Biochemist: The target is a HEPN domain-containing protein from Rhodobacterales: MANEDKYSAVGLFNYAHSYAASAIELEGSSIDATHPDAVVYYLYFHAIELYLKSYLLAYGNTAEQLRQKYGHNVRKLANACAALGLTLEDGDVQVIDLMKETDNVISSRYLRTGHHTRLPFIAFQETCYRLHEQICTKAYEKVGGQRRPVLRISKKNTLIRPHADH

The starting minibinder is: DYELAYAVEVEVNSRVSADEVARWVERRGWRLRQARKLESGNRAFLVFRNEDGDLLIVVVLIFPYHTDILFFFFRPRQ

Structure prediction before any mutation:
Amino acid sequence: MANEDKYSAVGLFNYAHSYAASAIELEGSSIDATHPDAVVYYLYFHAIELYLKSYLLAYGNTAEQLRQKYGHNVRKLANACAALGLTLEDGDVQVIDLMKETDNVISSRYLRTGHHTRLPFIAFQETCYRLHEQICTKAYEKVGGQRRPVLRISKKNTLIRPHADH
Amino acid sequence: DYELAYAVEVEVNSRVSADEVARWVERRGWRLRQARKLESGNRAFLVFRNEDGDLLIVVVLIFPYHTDILFFFFRPRQ
């Protein structure tokens, strides 16, 4: 394993994209009529944290600084990114605030049942999209000739996904 | 209806295919019910059930030099 992939802006950006794309695909999939929303939220939470960290690395922070200053505190990560010009819409702030309330679950790498306050999946998808679009250019600034990942938004995801079933 | 009992993230320092993961999980008493592979198999969602009615969802994310494998174990809600 190359440490540089895990501690470079482009490396973390690519990881964030894979988590976000996986969340979108799983959310829009019929792979299991009973598939639990917890998996989708976990993937979105990971993606958002990684996007924000990639932005800070792109601006010259080190992996050690990220670990020491922010850890998994997505609110602090988002504030630092905003100070560097990253635009956060009101919906993005709401998503990040929800993630902060569940930070214990993410930091333990476990997702406990019954702890999630619901936001519709589309809110997470839109935040991932807005982060992806803003961060991609900066993350790839020093990487020439490589194909950049595209985050495709699924129109099949609605505000009444799985939890509206009765 | 299902309740998440625990989740585990495993990082393997090599490329491991979704098929390899599925075989490993099946050898441990799980029956593969559905598999969805994307991006030439670099992202996969695997759904398993066991004889007790438990649900296991496995997400396989393959990167150039490592593989992230996420295990989500669910039990039927009481």
């Amino acid at each position: 394993m190359a440490n540089e992939d895990k501690y470079s802006a482009v490396g973390l950006f690519n990881y964030a994209h894979s988590y976000a794309a996986s969340a979108i695909e799983l959310e829009g999939s019929s792979i299991d009529a009973t598939h639990p929303d917890a998996v989708v939220y976990y993937l979105y939470f990971h993606a958002i944290e990684l996007y924000l960290k990639s932005y800070l690395l792109a601006y010259g922070n080190t992996a050690e600084q990220l670990r020491q200053k922010y850890g998994h505190n997505v609110r602090k990560l988002a504030n630092a990114c905003a100070a560097l010009g990253l635009t956060l819409e009101d919906g993005d702030v709401q998503v990040i605030d929800l993630m902060k309330e569940t930070d214990n679950v993410i930091s333990s790498r476990y997702l406990r049942t019954g702890h999630h306050t619901r936001l519709p999946f589309i809110a997470f998808q839109e935040t991932c999209y807005r982060l992806h679009e803003q961060i991609c250019t900066k993350a790839y600034e020093k990487v020439g000739g490589q194909r950049r990942p595209v985050l495709r938004i699924s129109k099949k995801n609605t505000l009444i996904r799985p939890h509206a079933d009765h | 209806d299902y309740e998440l009992a625990y989740a585990v993230e495993v990082e393997v320092n090599s490329r491991v295919s979704a098929d390899e993961v599925a075989r490993w999980v099946e050898r441990r008493g799980w029956r593969l019910r559905q598999a969805r592979k994307l991006e030439s198999g670099n992202r996969a969602f695997l759904v398993f059930r066991n004889e007790d009615g438990d649900l296991l969802i496995v997400v396989v994310l393959i990167f150039p030099y490592h593989t992230d494998i996420l295990f989500f174990f669910f039990r039927p809600r009481q």

Where do they meet?

Structural biologist: The binder's strands lie across target helices bearing Tyr15, Tyr19, Glu25, Val39 and Tyr42, and reach a loop containing Ile31. All structures and binding changes here come from a model's assessment of each interface, not from measurement.

Biochemist: What does changing the binder's phenylalanine 45 to lysine do?

Structural biologist: Phe45 rests on target Ser22, Glu25 and Leu26. Predicted affinity decreases sharply, and no reliable pose emerges. This patch probably needs nonpolar cover more than a charge partner for Glu25.

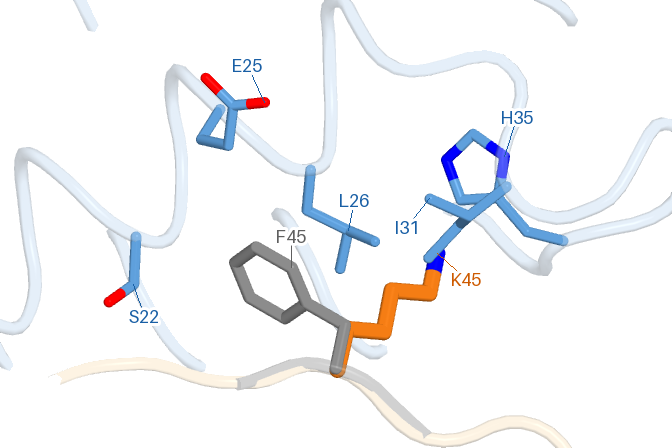
Phenylalanine 45 to lysine, overlaid on the earlier pose near target Glu25 and Leu26, with the old side chain gray, the new orange and target residues blue. These views use one predicted model apiece and draw its polar contacts as dashes; the text follows the consensus of the predictions, so the two can differ.

Biochemist: Valine 59 to threonine, with phenylalanine 72 to tyrosine?

Structural biologist: Val59 grazes target Val39, while Phe72 sits against Val39 and Tyr42. There is a large decrease in predicted affinity, leaving the pose uncertain. Either added hydroxyl could be costly to bury.

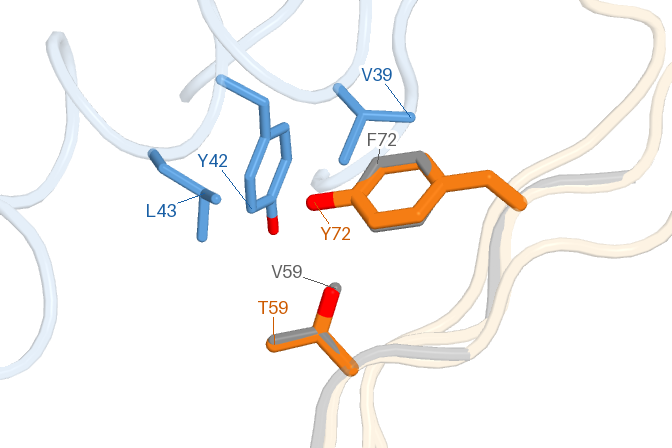
Valine 59 to threonine and phenylalanine 72 to tyrosine, overlaid on the earlier pose near target Val39 and Tyr42.

Biochemist: Leucine 70 to phenylalanine?

Structural biologist: Leu70 leans on target Tyr42. Predicted affinity decreases steeply, with no dependable placement. The rigid ring may fit poorly here.

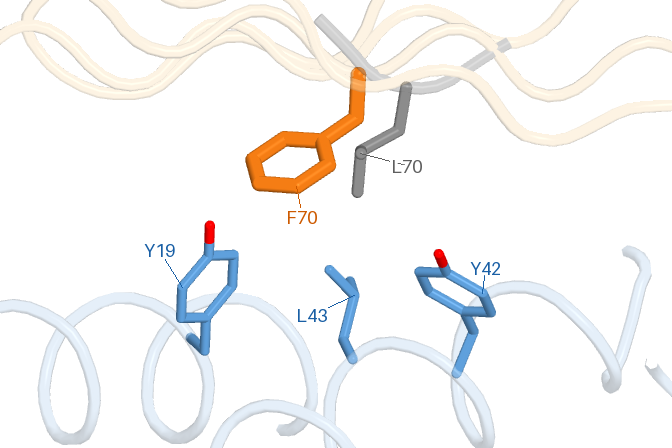
Leucine 70 to phenylalanine, near target Tyr19 and Tyr42.

Biochemist: Valine 8 to isoleucine and leucine 55 to isoleucine?

Structural biologist: Val8 has no lasting target contact, and Leu55 brushes target Thr34. Predicted affinity holds level. The isoleucines behave similarly, though binder Leu4 and Leu70 lose packing. We keep the starting design.

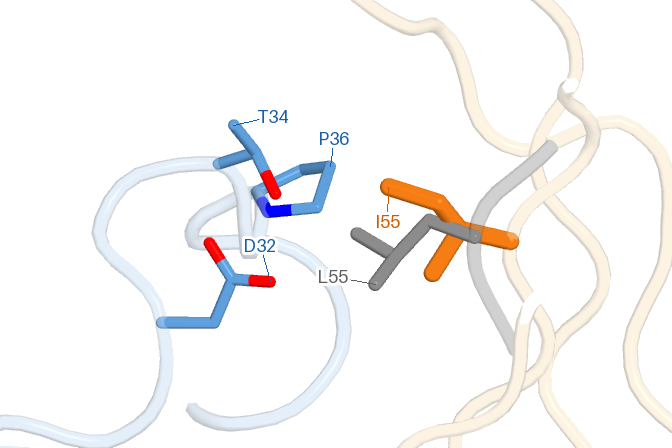
Leucine 55 to isoleucine, near target Thr34 and Pro36.

Biochemist: Asparagine 42 to glutamate, with histidine 66 to phenylalanine?

Structural biologist: Binder Asn42 makes no steady contact; His66, in a loop, meets target Tyr15. Predicted affinity increases, making this the running best. Phe66 keeps that contact and Glu42 gains none, while binder Val47 leaves target Ile31. A less polar ring may suit Tyr15, but neither substitution is isolated.

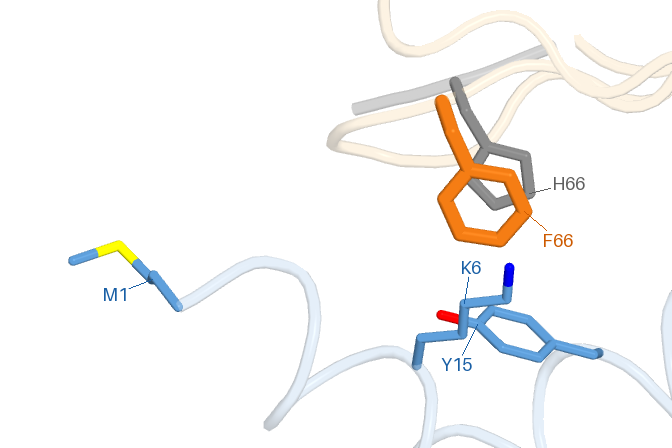
Histidine 66 to phenylalanine, near target Lys6 and Tyr15.

Biochemist: Leucine 61 to methionine?

Structural biologist: Leu61 lies against target Tyr19. Predicted affinity is about the same. Methionine also reaches target Ser18, apparently without benefit, and is not carried forward.

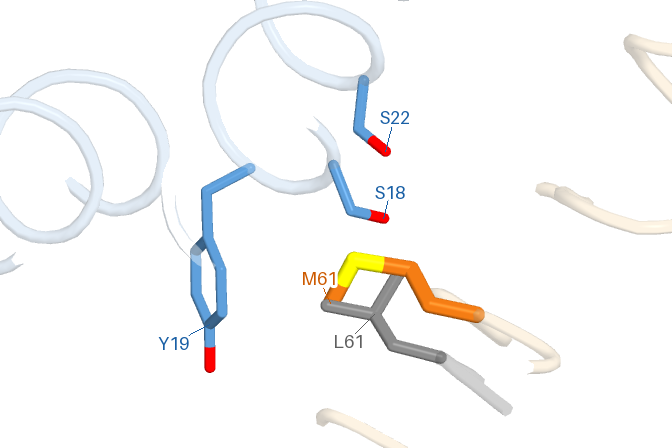
Leucine 61 to methionine, near target Ser18 and Tyr19.

Biochemist: Glutamate 9 to arginine, phenylalanine 66 to valine and phenylalanine 72 to tyrosine?

Structural biologist: Glu9 hydrogen-bonds to target Tyr42, Phe66 meets Tyr15, and Phe72 covers Val39 and Tyr42. Predicted affinity decreases greatly, and the model cannot settle on a pose. Tyr72 is a recurring suspect, though the charge reversal or lost ring could also be responsible.

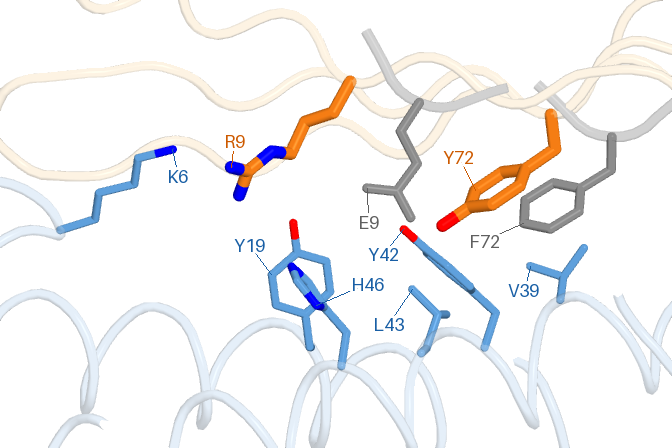
Glutamate 9 to arginine and phenylalanine 72 to tyrosine, near target Val39 and Tyr42.

Biochemist: Leucine 38 to arginine, with leucine 70 to phenylalanine?

Structural biologist: Leu38 touches target Glu25; Leu70 now contacts Tyr19 and Tyr42. The pair decreases predicted affinity. Binder Arg38 and Arg43 form salt bridges with Glu25, but Phe70 trades target Tyr42 for His46. As with that substitution alone, the ring seems a poor replacement.

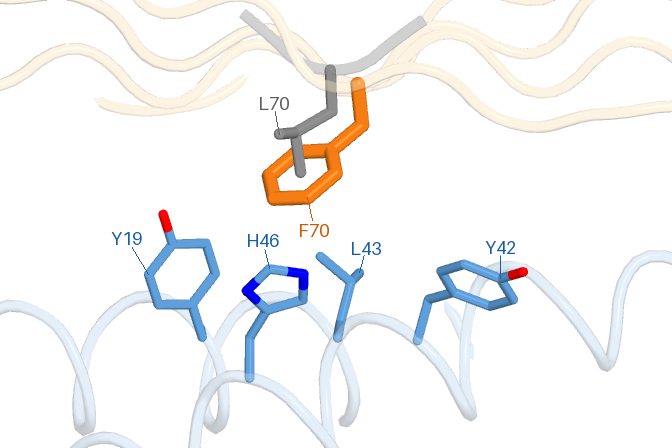
Leucine 70 to phenylalanine, near target Tyr19, Tyr42 and His46.

Biochemist: Alanine 5 to glycine and tyrosine 65 to leucine?

Structural biologist: Ala5 skims target Arg109, and Tyr65 rests on target Met1, Ala2 and Asp5. Predicted affinity hardly moves. Both positions lose their contacts, suggesting these are dispensable. The running best stands.

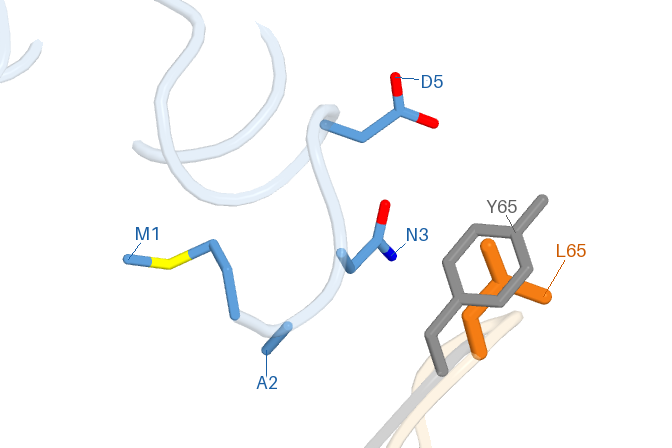
Tyrosine 65 to leucine, near target Met1, Ala2 and Asp5.

Biochemist: Alanine 5 to proline, with arginine 43 to isoleucine?

Structural biologist: Ala5 has only that light touch, while Arg43 lies on target Ser18. Here predicted affinity decreases. Yet Pro5 reaches target Ala38, and Ile43 touches Ser18 and Ser22, so contacts don't explain it. Proline may disturb the strand, or isoleucine may suit those polar serines poorly.

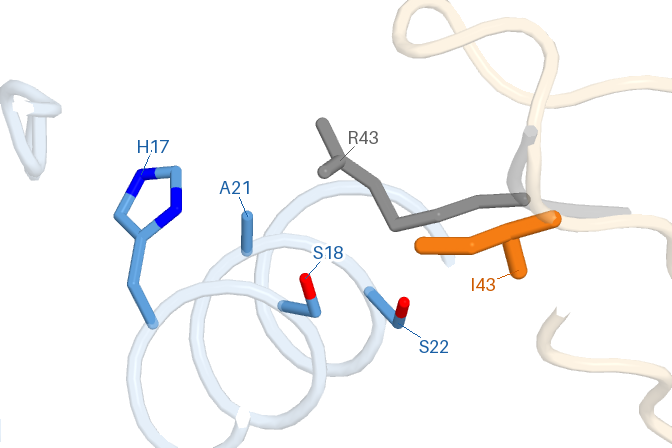
Arginine 43 to isoleucine, near target Ser18 and Ser22.

Biochemist: Alanine 5 to arginine, arginine 36 to leucine and phenylalanine 63 to arginine?

Structural biologist: Ala5 is near target Arg109, Arg36 forms a salt bridge with Glu25 and touches Ser29, and Phe63 covers Tyr15 and Ser18. A steep decrease in predicted affinity follows, without a trustworthy pose. Losing the salt bridge or the aromatic packing could each account for it.

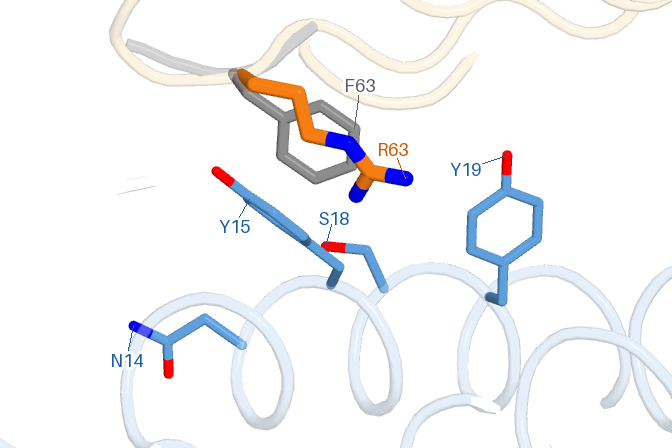
Phenylalanine 63 to arginine, overlaid on the earlier pose near target Tyr15 and Ser18.

Biochemist: Glutamate 9 to tyrosine?

Structural biologist: Glu9 provides the hydrogen bond to target Tyr42. Predicted affinity increases, and this becomes the running best. Tyr9 only brushes target Tyr19 and Tyr42, while binder Arg36 shifts from target Ser29 to Ile31. Perhaps removing a charge beside the aromatic patch outweighs the lost bond.

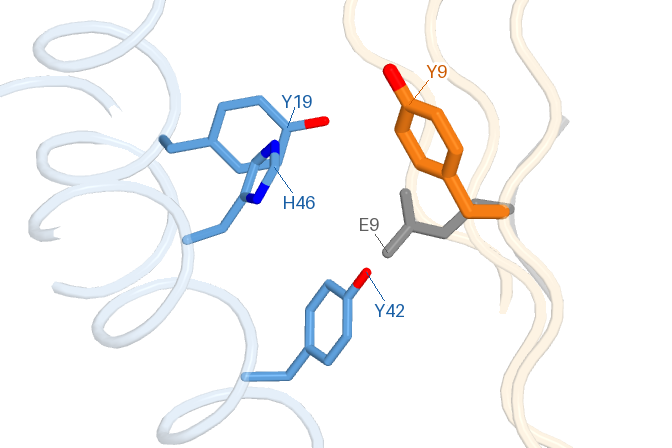
Glutamate 9 to tyrosine, near target Tyr19 and Tyr42.

Biochemist: Alanine 7 to isoleucine, leucine 61 to methionine and isoleucine 62 to arginine?

Structural biologist: Of these, only Leu61 has a steady contact, with target Tyr19. Together they increase predicted affinity and are all kept. Ile7 reaches target Tyr42, Met61 spans Ser18, Tyr19 and Ser22, and Arg62 finds no partner. Binder Arg43 also hydrogen-bonds to Ser22. Methionine alone was neutral earlier, so Ile7 is a plausible but unproven contributor.

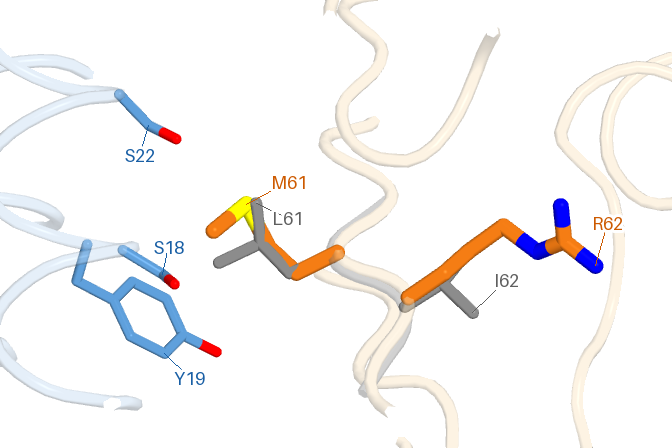
Leucine 61 to methionine and isoleucine 62 to arginine, near target Ser18, Tyr19 and Ser22.

Biochemist: Glutamate 11 to asparagine, with aspartate 68 to histidine?

Structural biologist: Glu11 forms a salt bridge with target Lys6, and Asp68 hydrogen-bonds to Tyr19. Predicted affinity increases, giving a new running best. Asn11 merely grazes Lys6, but His68 retains the hydrogen bond and packs against target Tyr15, which binder Phe66 leaves. That double role may help, though the substitutions aren't separated.

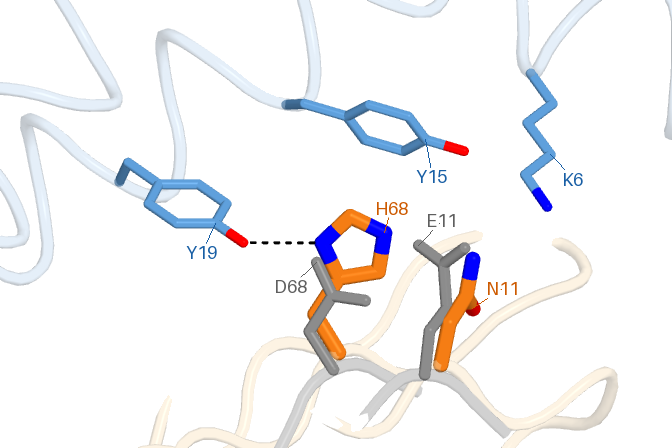
Aspartate 68 to histidine and glutamate 11 to asparagine, near target Lys6, Tyr15 and Tyr19.

Biochemist: Leucine 4 to glutamate, alanine 5 to proline and arginine 27 to glutamate?

Structural biologist: Leu4 lightly touches target Ala38 and the loop from Ser107 to Tyr110; the others have no steady contact. Predicted affinity is essentially unchanged, so none is kept. Glu4 hydrogen-bonds to the backbone of target Arg112 and Pro5 meets Ala38, but lost contacts with target Ile31 and Asp32 may offset this.

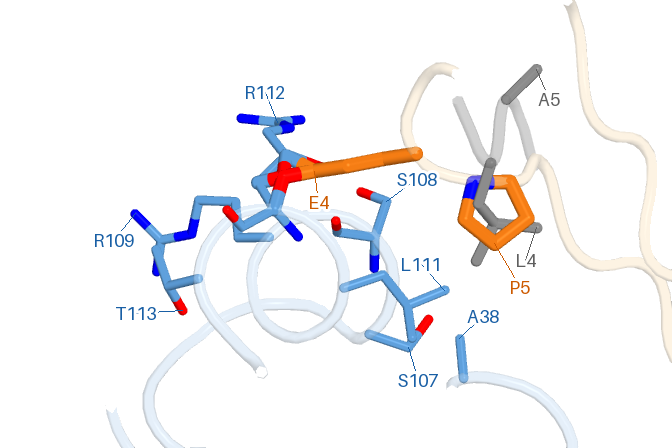
Leucine 4 to glutamate and alanine 5 to proline, near target Ala38 and Arg112.

Biochemist: Tyrosine 6 to glutamate, lysine 37 to glutamate and arginine 43 to isoleucine?

Structural biologist: Only Arg43 engages the target, now at Ala21 and Ser22. The variant decreases predicted affinity. Ile43 makes just glancing contact, and the glutamates have no steady partners. Both variants containing Ile43 fare worse, which casts suspicion on it without isolating it.

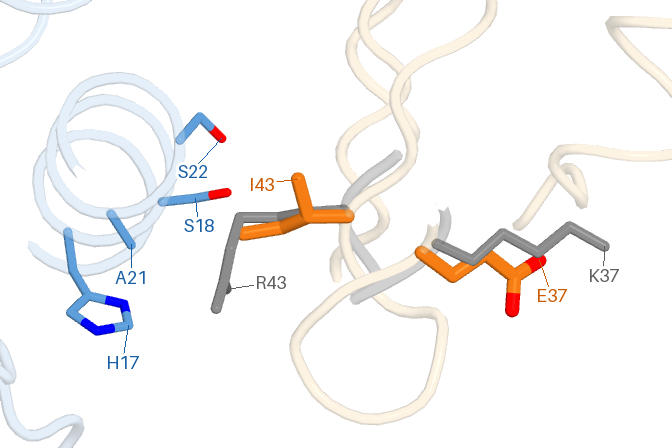
Arginine 43 to isoleucine and lysine 37 to glutamate, with target Ser18, Ala21 and Ser22.

Biochemist: Which design is best overall?

Structural biologist: The one carrying Ile7, Tyr9, Asn11, Glu42, Met61, Arg62, Phe66 and His68. Its interface is confidently modelled, and its predicted affinity is far above the start's: DYELAYIVYVNVNSRVSADEVARWVERRGWRLRQARKLESGERAFLVFRNEDGDLLIVVVMRFPYFTHILFFFFRPRQ

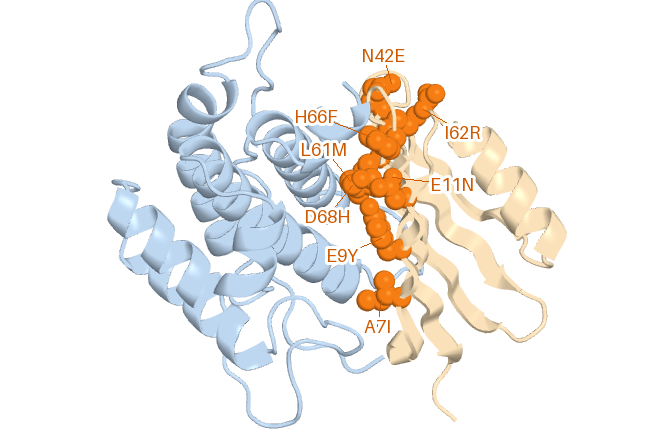
The final complex, target pale blue and binder pale orange, with side chains that differ from the start as orange spheres.

Biochemist: What does this target want from a binder?

Structural biologist: The predictions favor a largely nonpolar sheet over target Tyr19, Val39 and Tyr42, supplied by binder Ile7, Ile57, Leu70, Phe72 and Phe74, with leucine or methionine at 61. Binder position 9 does better with tyrosine than glutamate. Target Tyr15 appears to suit rings, here binder Phe63 and His68, the latter also hydrogen-bonding to Tyr19. Toward the other end, binder Phe45 covers target Leu26 and Ile31, Arg36 pairs with target Glu25, and Arg43 lies along target Ala21 and Ser22.

The clearest things to avoid in the binder are lysine at 45 and phenylalanine at 70. With less certainty, since they come only in combinations, the predictions also disfavor hydroxyls at 59 or 72, isoleucine at 43, and giving up Arg36 or Phe63.